# Designing a binder for Ribonuclease VapC, one interface question at a time

The target is Ribonuclease VapC, whose sequence here may be one domain of the protein. The binder is a minibinder of 82 residues. Structures and outcomes alike are computed, not measured: each verdict reflects how a model judges the predicted interface, and real binding remains untested.

Target sequence: MTHGVDTDFLVAVEIRDHPFHRGADQLLTRLLRDGHDLAVAPQTLAEFIHVVTDAKRMPQPLSISEAIQKAENWWHAVEVQRVFPDGQVVNDFLGWLASHHLGRKRLLDTMLASTFKHAGVMRLITNNERDYAVFGCFEIVTYGS

Starting design: RRREYYGFVARQLARAARRGYRFLIFLDDPDDPDKRALGAAINAGDEAATRRLMERFVEDPRYDEDLEFLERAFRRYLARAQ

Computed backbone of the complex, before any changes:
């Protein structure tokens, strides 16, 4: 089964000092050993690079070159299905913002959720369970509690 | 037989990486620096380093499940490389 991932999961996997690193790594390894795949959207790679290079967020920020290398590894991984937003995804994204009264802090995760829904990716790996549960169509797998 | 097979797998994983494919199997394993080194060698397309590290895994029963995991990664590559 294909599992959608968000930016926080990529950061947790890639940053060894991250508080959820061990849980994210164990979950990823278990899923891949069991024959599951991951779904990655292109906007998540951009957000990943933005987060891990930000000295305000990271005690030891990656260089831009290091972050690009890690993003390329995810994008070209044989375990990764690439998923892309299209016009119908945008319609659903805008509709979800309106119907659930979601504000400016919910733009990126709602676009991601609508991208996964349209790709048939109905299982998500995220510690932001409440944020994705509101859409009512995903099974949530967490990696740190 | 077993050593020869995983030598073939090592060669194919390194070739896959030189063709632009990547593998997630040993990203940041905090408990095993040899797994991390093997994952890095594979994704760098370094056939000699990949083979050398896999030979150590083949001789140590602790890594039997990791070798099966690597074989699964190779099968995923074959399914994608069309």
């Amino acid at each position: 089964m294909t599992h959608g991932v968000d930016t926080d999961f990529l950061v947790a996997v890639e940053i060894r000092d991250h508080p959820f690193h061990r849980g994210a790594d164990q979950l990823l390894t278990r899923l891949l050993r069991d024959g599951h795949d991951l779904a990655v959207a292109p906007q998540t790679l951009a957000e990943f690079i933005h987060v891990v290079t930000d000295a305000k967020r990271m005690p030891q920020p990656l260089s831009i070159s290091e972050a690009i290398q890690k993003a390329e590894n995810w994008w070209h991984a044989v375990e990764v299905q690439r998923v892309f937003p299209d016009g119908q995804v945008v319609n659903d994204f805008l509709g979800w913002l309106a119907s659930h009264h979601l504000g400016r802090k919910r733009l990126l995760d709602t676009m991601l959720a609508s991208t996964f829904k349209h790709a048939g990716v109905m299982r998500l790996i995220t510690n932001n369970e409440r944020d994705y549960a509101v859409f009512g169509c995903f099974e949530i797998v967490t990696y740190g509690s | 037989r077993r050593r020869e097979y995983y030598g073939f797998v090592a060669r194919q994983l390194a070739r896959a990486a030189r063709r632009g494919y990547r593998f997630l199997i040993f990203l940041d394993d905090p408990d095993d620096p040899d797994k991390r080194a093997l994952g890095a060698a594979i994704n760098a397309g370094d056939e000699a380093a990949t083979r050398r590290l896999m030979e150590r895994f083949v001789e140590d029963p602790r890594y039997d499940e990791d070798l099966e995991f690597l074989e699964r990664a190779f099968r995923r590559y074959l399914a994608r490389a069309q």

The starting design meets the target mainly through two parts. A loop, from Tyr21 to Asp31, runs along the target's Asn73 to Glu79 stretch and reaches towards His21 and Arg22. Helix 4 lies beside it, with Glu65, Asp66 and Phe69 near the target's Arg33, and Arg76 and Arg80 near Asp37, Val78 and Val80. The shorter helix 2 passes near Arg16 and Arg33. Both chains have an Arg22, so the owner is always named.

Each trial below changes the working design, meaning the best version so far. A change is carried forward only if it is predicted to improve on that version.

## The binding loop and helix 4 around Val78

Problem: Tyr21 opens the binder's loop. How does Y21L change binding to the target: increased, decreased or unchanged?

Solution: Decreased, by a large margin, in the prediction. Tyr21 packs on the target's Val78, and Leu21 still does. Nearby, however, Asp28 loses its packing on His21, Arg72 on Gly35 and Arg76 on Val78. Perhaps the smaller, non-aromatic side chain supports the surrounding contacts less well. The working design stays as it was.

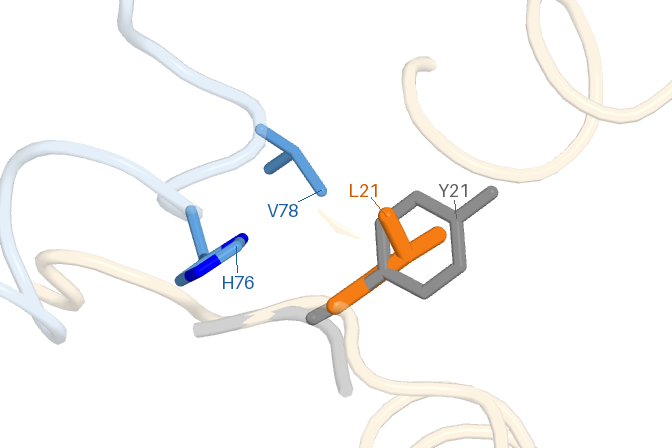
Y21L beside the target's His76 and Val78, with the old side chain in gray, the new one in orange and the target's residues in blue. Throughout, dashed lines are the polar contacts of just the one model drawn; the text goes by what most predictions agree on, which may be fewer bonds.

Problem: Arg76 sits on helix 4. Is R76W harmful or helpful?

Solution: Harmful, according to the prediction. Arg76 forms a salt bridge with the target's Asp37, hydrogen-bonds to the backbone of His36, and packs on Val78 and Glu79. Trp76 keeps that packing and adds Leu32, Gly35 and His36, but loses the salt bridge and the hydrogen bond. The likely reason is that a neutral ring cannot replace a positive charge facing Asp37. Arg76 stays.

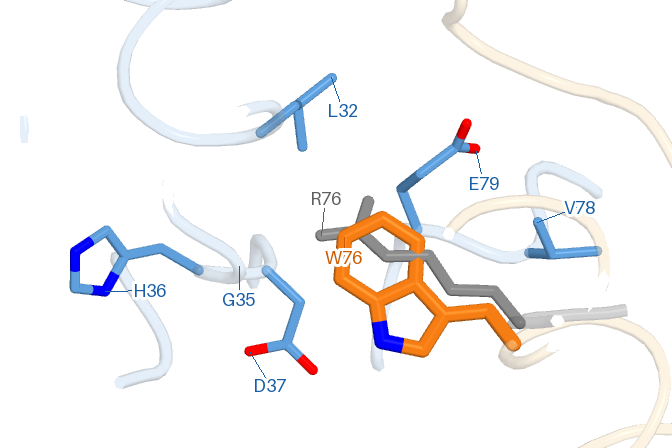
R76W with the target's Leu32, Gly35, His36, Asp37, Val78 and Glu79.

Problem: Phe23 is in the loop and Glu65 on helix 4. Is the F23Y + E65D variant worse at binding than the working design?

Solution: Yes, it is predicted to be worse. Tyr23 still packs on the target's Val78, as Phe23 does. Glu65 has a salt bridge with Arg33; Asp65 has only a hydrogen bond from its own backbone to that residue. Arg72 also loses its packing on Gly35. The shorter acid may reach Arg33 less well, but the trial cannot say which mutation costs more. Neither is kept.

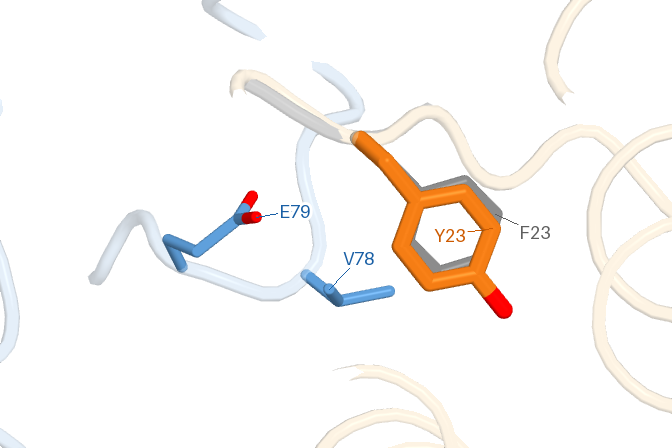
F23Y with the target's Val78 and Glu79.

Problem: Gly20 and Leu24 flank the start of the loop. How does G20K + L24A change binding: increased, decreased or unchanged?

Solution: Decreased, and strongly, in the prediction. Leu24 packs on the target's Trp74, Ala77 and Glu79, and its backbone hydrogen-bonds to Glu79. Gly20 only grazes His76. In the variant neither Lys20 nor Ala24 is placed with confidence, so all of these contacts drop out. Alanine probably offers too little greasy surface here, though Lys20 may share the blame. The working design is unchanged.

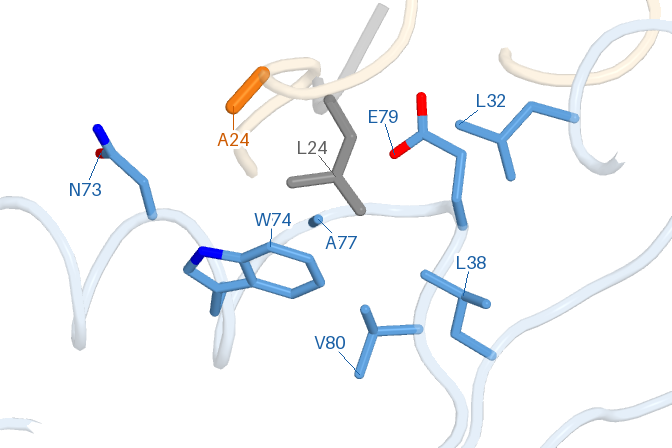
L24A with the target's Leu32, Leu38, Asn73, Trp74, Ala77, Glu79 and Val80.

## Helix 2, helix 4 and the middle of the loop

Problem: Arg36 is on helix 2. Is R36E harmful or helpful?

Solution: Helpful, by the model's prediction. Arg36 sits close to the target's Arg16, two positive charges side by side. Glu36 forms a salt bridge with Arg16 instead. Turning repulsion into attraction is the likely reason, and this is the only mutation in the trial. R36E joins the working design.

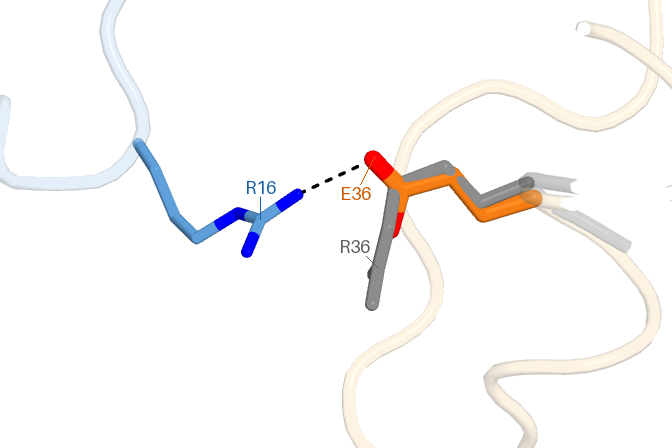
R36E with the target's Arg16.

Problem: Phe69 faces the target from helix 4. Is the F69I variant worse at binding than the working design?

Solution: Yes, worse, as predicted. Yet Ile69 packs on the target's Leu32 and Arg33 just as Phe69 does. The one recorded loss is elsewhere: Arg76 gives up a hydrogen bond to the backbone of Leu32. The contacts only partly explain the result. Phe69 stays for now.

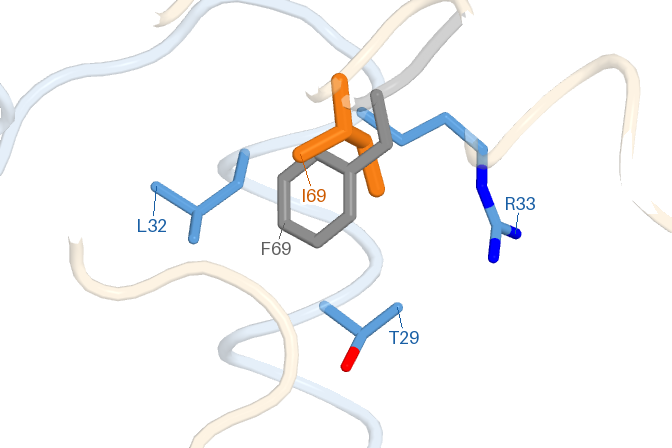
F69I with the target's Thr29, Leu32 and Arg33.

Problem: Leu24 is in the loop and Glu36 on helix 2. How does L24R + E36R change binding: increased, decreased or unchanged?

Solution: Decreased, by a large predicted margin. Arg24 keeps Leu24's packing on the target's Leu32, Trp74, Ala77 and Glu79 and its backbone hydrogen bond to Glu79, and adds a salt bridge with Glu14. Arg36, however, restores the clash of like charges with Arg16. Asp28 also loses a hydrogen bond to His21 and sits near Asp25. Undoing the Arg16 pairing probably contributes, but Arg24's share is unresolved. Both mutations are dropped.

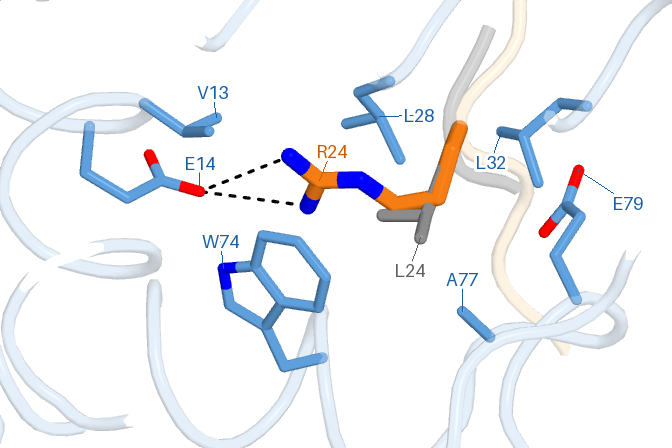
L24R with the target's Val13, Glu14, Leu28, Leu32, Trp74, Ala77 and Glu79.

## Binder residues 22 and 23, with their helix 4 partners

Problem: The binder's Arg22 is in the loop, Glu65 on helix 4. Is R22Q + E65L harmful or helpful?

Solution: Harmful, the prediction says. Gln22 keeps the packing on the target's Asn73 and His76 and the backbone pairing with His76 and Val78, but loses the hydrogen bond to Asn73. Leu65 hardly contacts Arg33, where Glu65 has a salt bridge. Losing a negative charge opposite Arg33 is a plausible cost, though the two mutations are not separated. The working design stands.

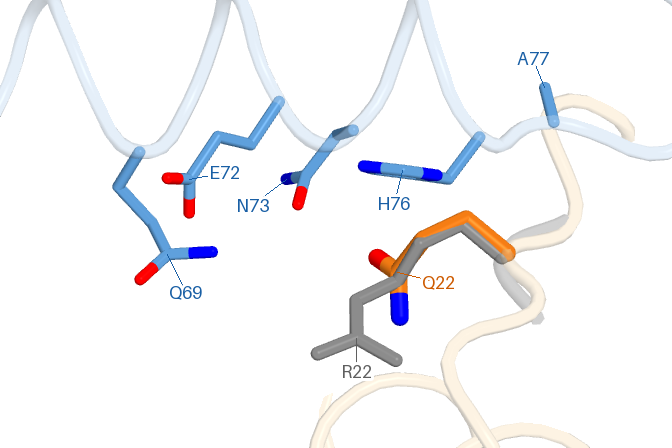
R22Q with the target's Gln69, Glu72, Asn73, His76 and Ala77.

Problem: Phe23 sits in the middle of the loop's contact with the target. Is the F23H variant worse at binding than the working design?

Solution: Yes, predicted worse. His23 packs on the target's Val78, as Phe23 does, and no other contact changes. A smaller, more polar ring may suit greasy Val78 less well, but the contacts themselves do not show why. Phe23 stays.

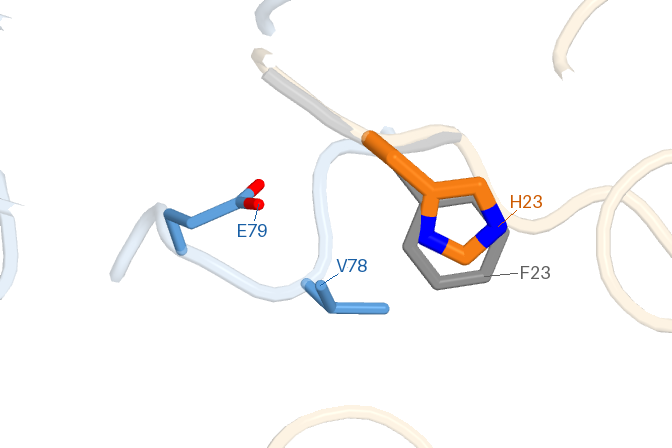
F23H with the target's Val78 and Glu79.

Problem: The binder's Arg22 is tested alone. How does R22N change binding: increased, decreased or unchanged?

Solution: Unchanged, or nearly so, in the prediction. Asn22 hydrogen-bonds to the backbone of the target's Asn73, packs on that residue and keeps the backbone pairing with His76 and Val78. It gives up packing on His76. Elsewhere Leu27 gains packing on Asp25, while Asp28 loses its packing on His21. A short polar side chain seems able to stand in here. With no predicted gain, Arg22 is retained.

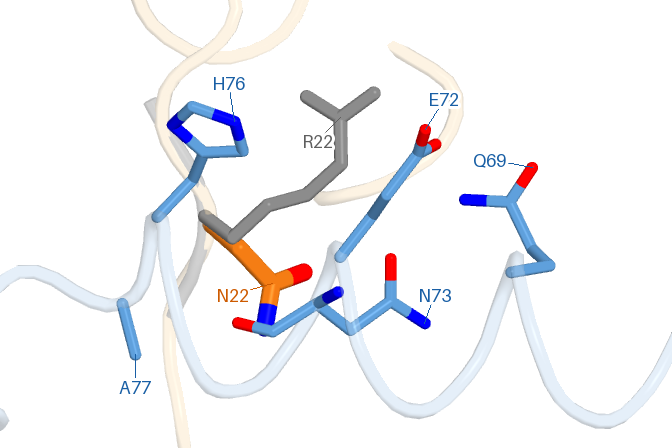
R22N with the target's Gln69, Glu72, Asn73, His76 and Ala77.

Problem: The binder's Arg22 is in the loop and Arg72 on helix 4. Is R22Q + R72K harmful or helpful?

Solution: Harmful, on the model's prediction. Gln22 again loses the hydrogen bond to the target's Asn73 while keeping its other contacts. Lys72 keeps its hydrogen bond to the backbone of Arg33 and its packing there, but no longer packs on Gly35. These small losses fit the direction of the result without assigning it to either mutation. Neither is carried forward.

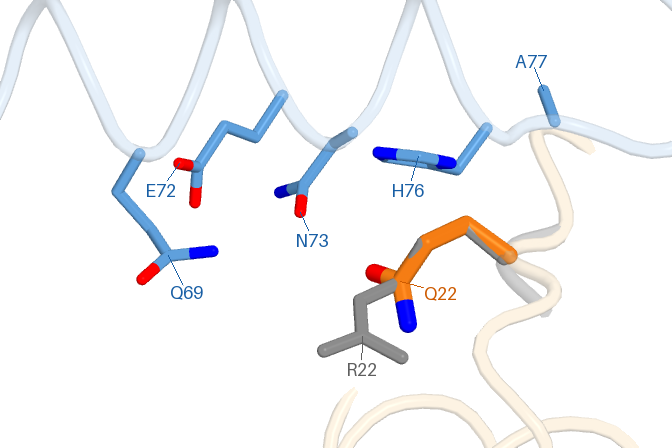
R22Q, in the variant that also carries R72K, with the target's Gln69, Glu72, Asn73, His76 and Ala77.

## The loop from end to end

Problem: Tyr21 and Pro30 lie towards opposite ends of the loop. Is the Y21P + P30I variant worse at binding than the working design?

Solution: Yes, it is predicted to be worse. Pro21 only brushes the target's His76 and Val78, whereas Tyr21 packs on Val78. Ile30 gains packing on Arg16 and His21, and Tyr77 gains Val78. Losing the aromatic side chain at 21 may outweigh those gains, but the pair is not separated. The working design stays.

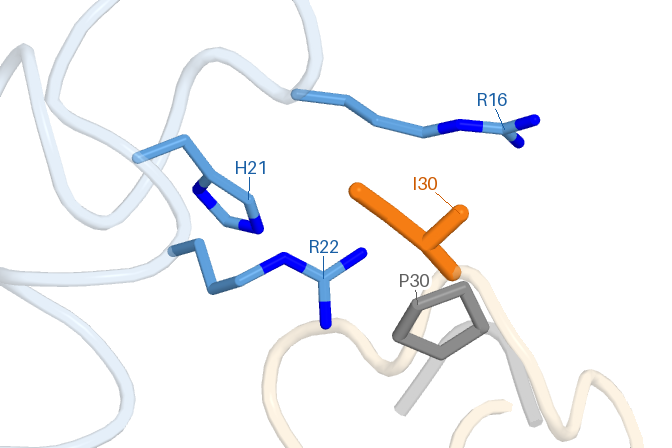
P30I with the target's Arg16, His21 and Arg22.

Problem: Ile25 is in the loop and Tyr77 on helix 4. How does I25V + Y77H change binding: increased, decreased or unchanged?

Solution: Decreased, in the prediction. Position 25 only grazes the target's Glu79 and position 77 only grazes Val78, before and after. The contacts do not explain the drop, nor which mutation causes it. Both original residues remain.

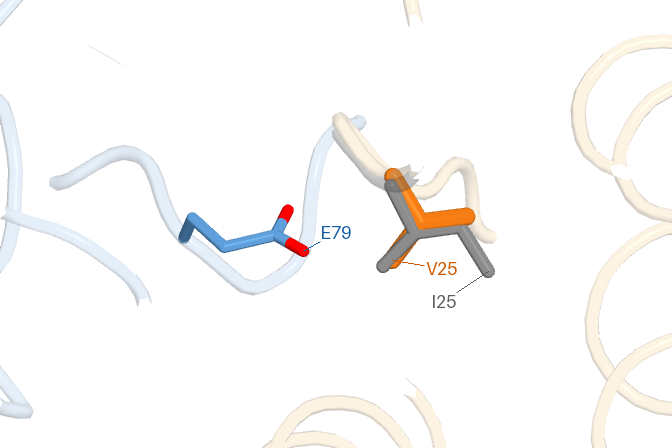
I25V with the target's Glu79.

Problem: Phe23 in the loop is replaced by a small amide. Is F23N harmful or helpful?

Solution: Harmful, and severely so, in the prediction. Phe23 packs on the target's Val78; Asn23 is not placed with confidence and that contact is gone. A small polar side chain is probably a poor partner for a greasy valine. Phe23 stays.

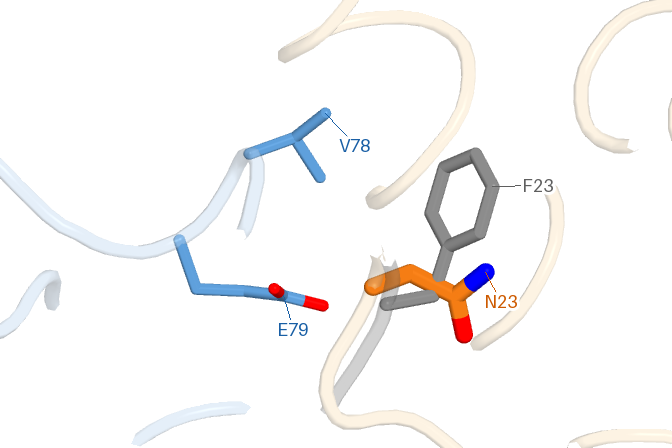
F23N with the target's Val78 and Glu79.

Problem: Leu27 is in the loop and Asp66 on helix 4. Is the L27K + D66W variant worse at binding than the working design?

Solution: Yes, predicted worse. Lys27 keeps Leu27's packing on the target's Leu28 and adds Val13 and a salt bridge with Glu14. Trp66 finds no stable contact, while Asp66 has a salt bridge with Arg33. The binder's Arg22 also loses its hydrogen bond to Asn73, and Asp28 its contacts with His21. Losing the acid near Arg33 may matter, but the mutations came together. Neither is kept.

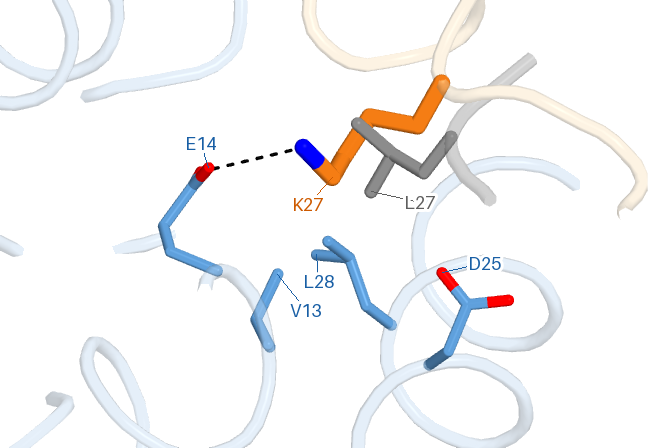
L27K with the target's Val13, Glu14, Asp25 and Leu28.

## The Asp28 corner and the face of helix 4

Problem: Asp28 is in the loop and Phe69 on helix 4. How does D28N + F69I change binding: increased, decreased or unchanged?

Solution: Increased, in the prediction. Asp28 has a salt bridge with the target's Arg16 and contacts His21. Asn28 gives up the salt bridge but hydrogen-bonds to Glu14 and to the backbone of Val13, and its own backbone hydrogen-bonds to His21. Ile69 packs on Arg33 but no longer on Leu32. F69I alone is predicted to hurt this same working design, so D28N appears to supply the gain, perhaps because a neutral amide suits Glu14 better than an acid. Both mutations are carried forward.

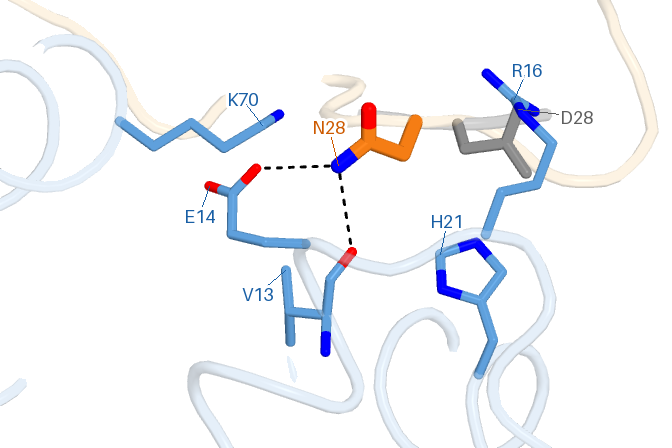
D28N with the target's Val13, Glu14, Arg16, His21 and Lys70.

Problem: Pro30 is in the loop and Ile69 on helix 4. Is P30Y + I69V harmful or helpful?

Solution: Harmful, as the model predicts. Tyr30 keeps packing on the target's Arg22 but loses Asp25. Val69 still packs on Arg33, as Ile69 does. Valine's smaller side chain may fill less space, but the contacts do not settle which mutation matters. Pro30 and Ile69 stay.

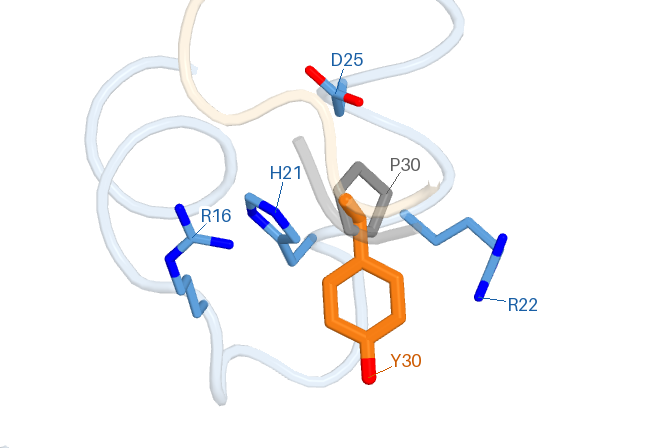
P30Y with the target's Arg16, His21, Arg22 and Asp25.

Problem: Arg72 and Arg80 both sit on helix 4. Is the R72H + R80K variant worse at binding than the working design?

Solution: No, it is predicted to be better. His72 keeps the hydrogen bond to the backbone of the target's Arg33 and the packing on Gly35, while dropping the packing on Arg33. Lys80 keeps its packing on Val78 and its hydrogen bond to the backbone of Val80, but loses the one to Val78. Pro30 gains packing on His21. Less positive charge beside Arg33 may help, though the two mutations are not separated. Both join the working design.

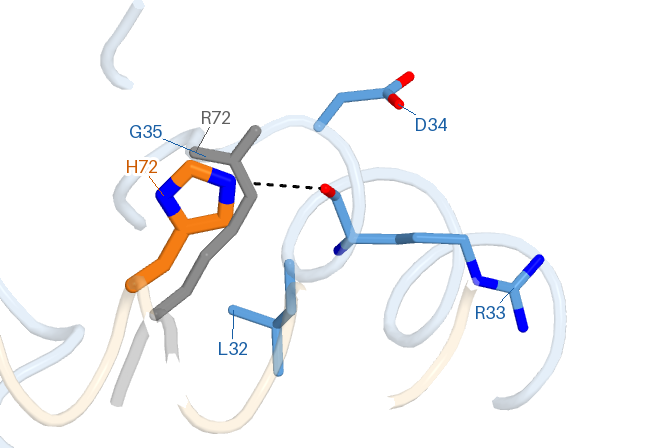
R72H with the target's Leu32, Arg33, Asp34 and Gly35.

The overall best is therefore the design carrying R36E, D28N, F69I, R72H and R80K. It is predicted to bind far better than the starting design, through a confidently modelled interface.

Final design: RRREYYGFVARQLARAARRGYRFLIFLNDPDDPDKEALGAAINAGDEAATRRLMERFVEDPRYDEDLEILEHAFRRYLAKAQ

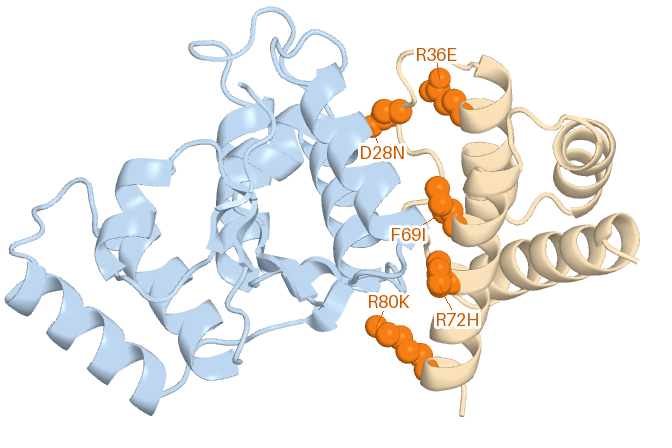
The whole final complex, with the target in pale blue, the binder in pale orange and the side chains that differ from the start as orange spheres.

## What this target wants from a binder

The predictions favor a greasy, aromatic loop against the target's Val78. Phe23 is the clearest case: Tyr, His and Asn all fare worse there, although Tyr was tested only alongside another mutation. Tyr21 is also favored over Leu, and over Pro in a paired trial. Leu24 suits the surface around Trp74 and Ala77; Ala and Arg both appear in much weaker variants, but never alone.

Charge should complement the target. An acid at position 36 suits Arg16, and Arg76 suits Asp37. Acids at 65 and 66 look useful near Arg33, though the evidence comes from paired mutations. At position 28, Asn looks better than Asp when Ile is at 69. Position 22 tolerates Asn as well as Arg, while Gln remains unresolved. His72 and Lys80 are favored as a pair.

The main things to avoid are a positive charge facing Arg16, a neutral side chain in place of Arg76, and a small polar one against Val78. Extra contacts alone are a poor guide: Trp76 gains packing and is still predicted to bind less well.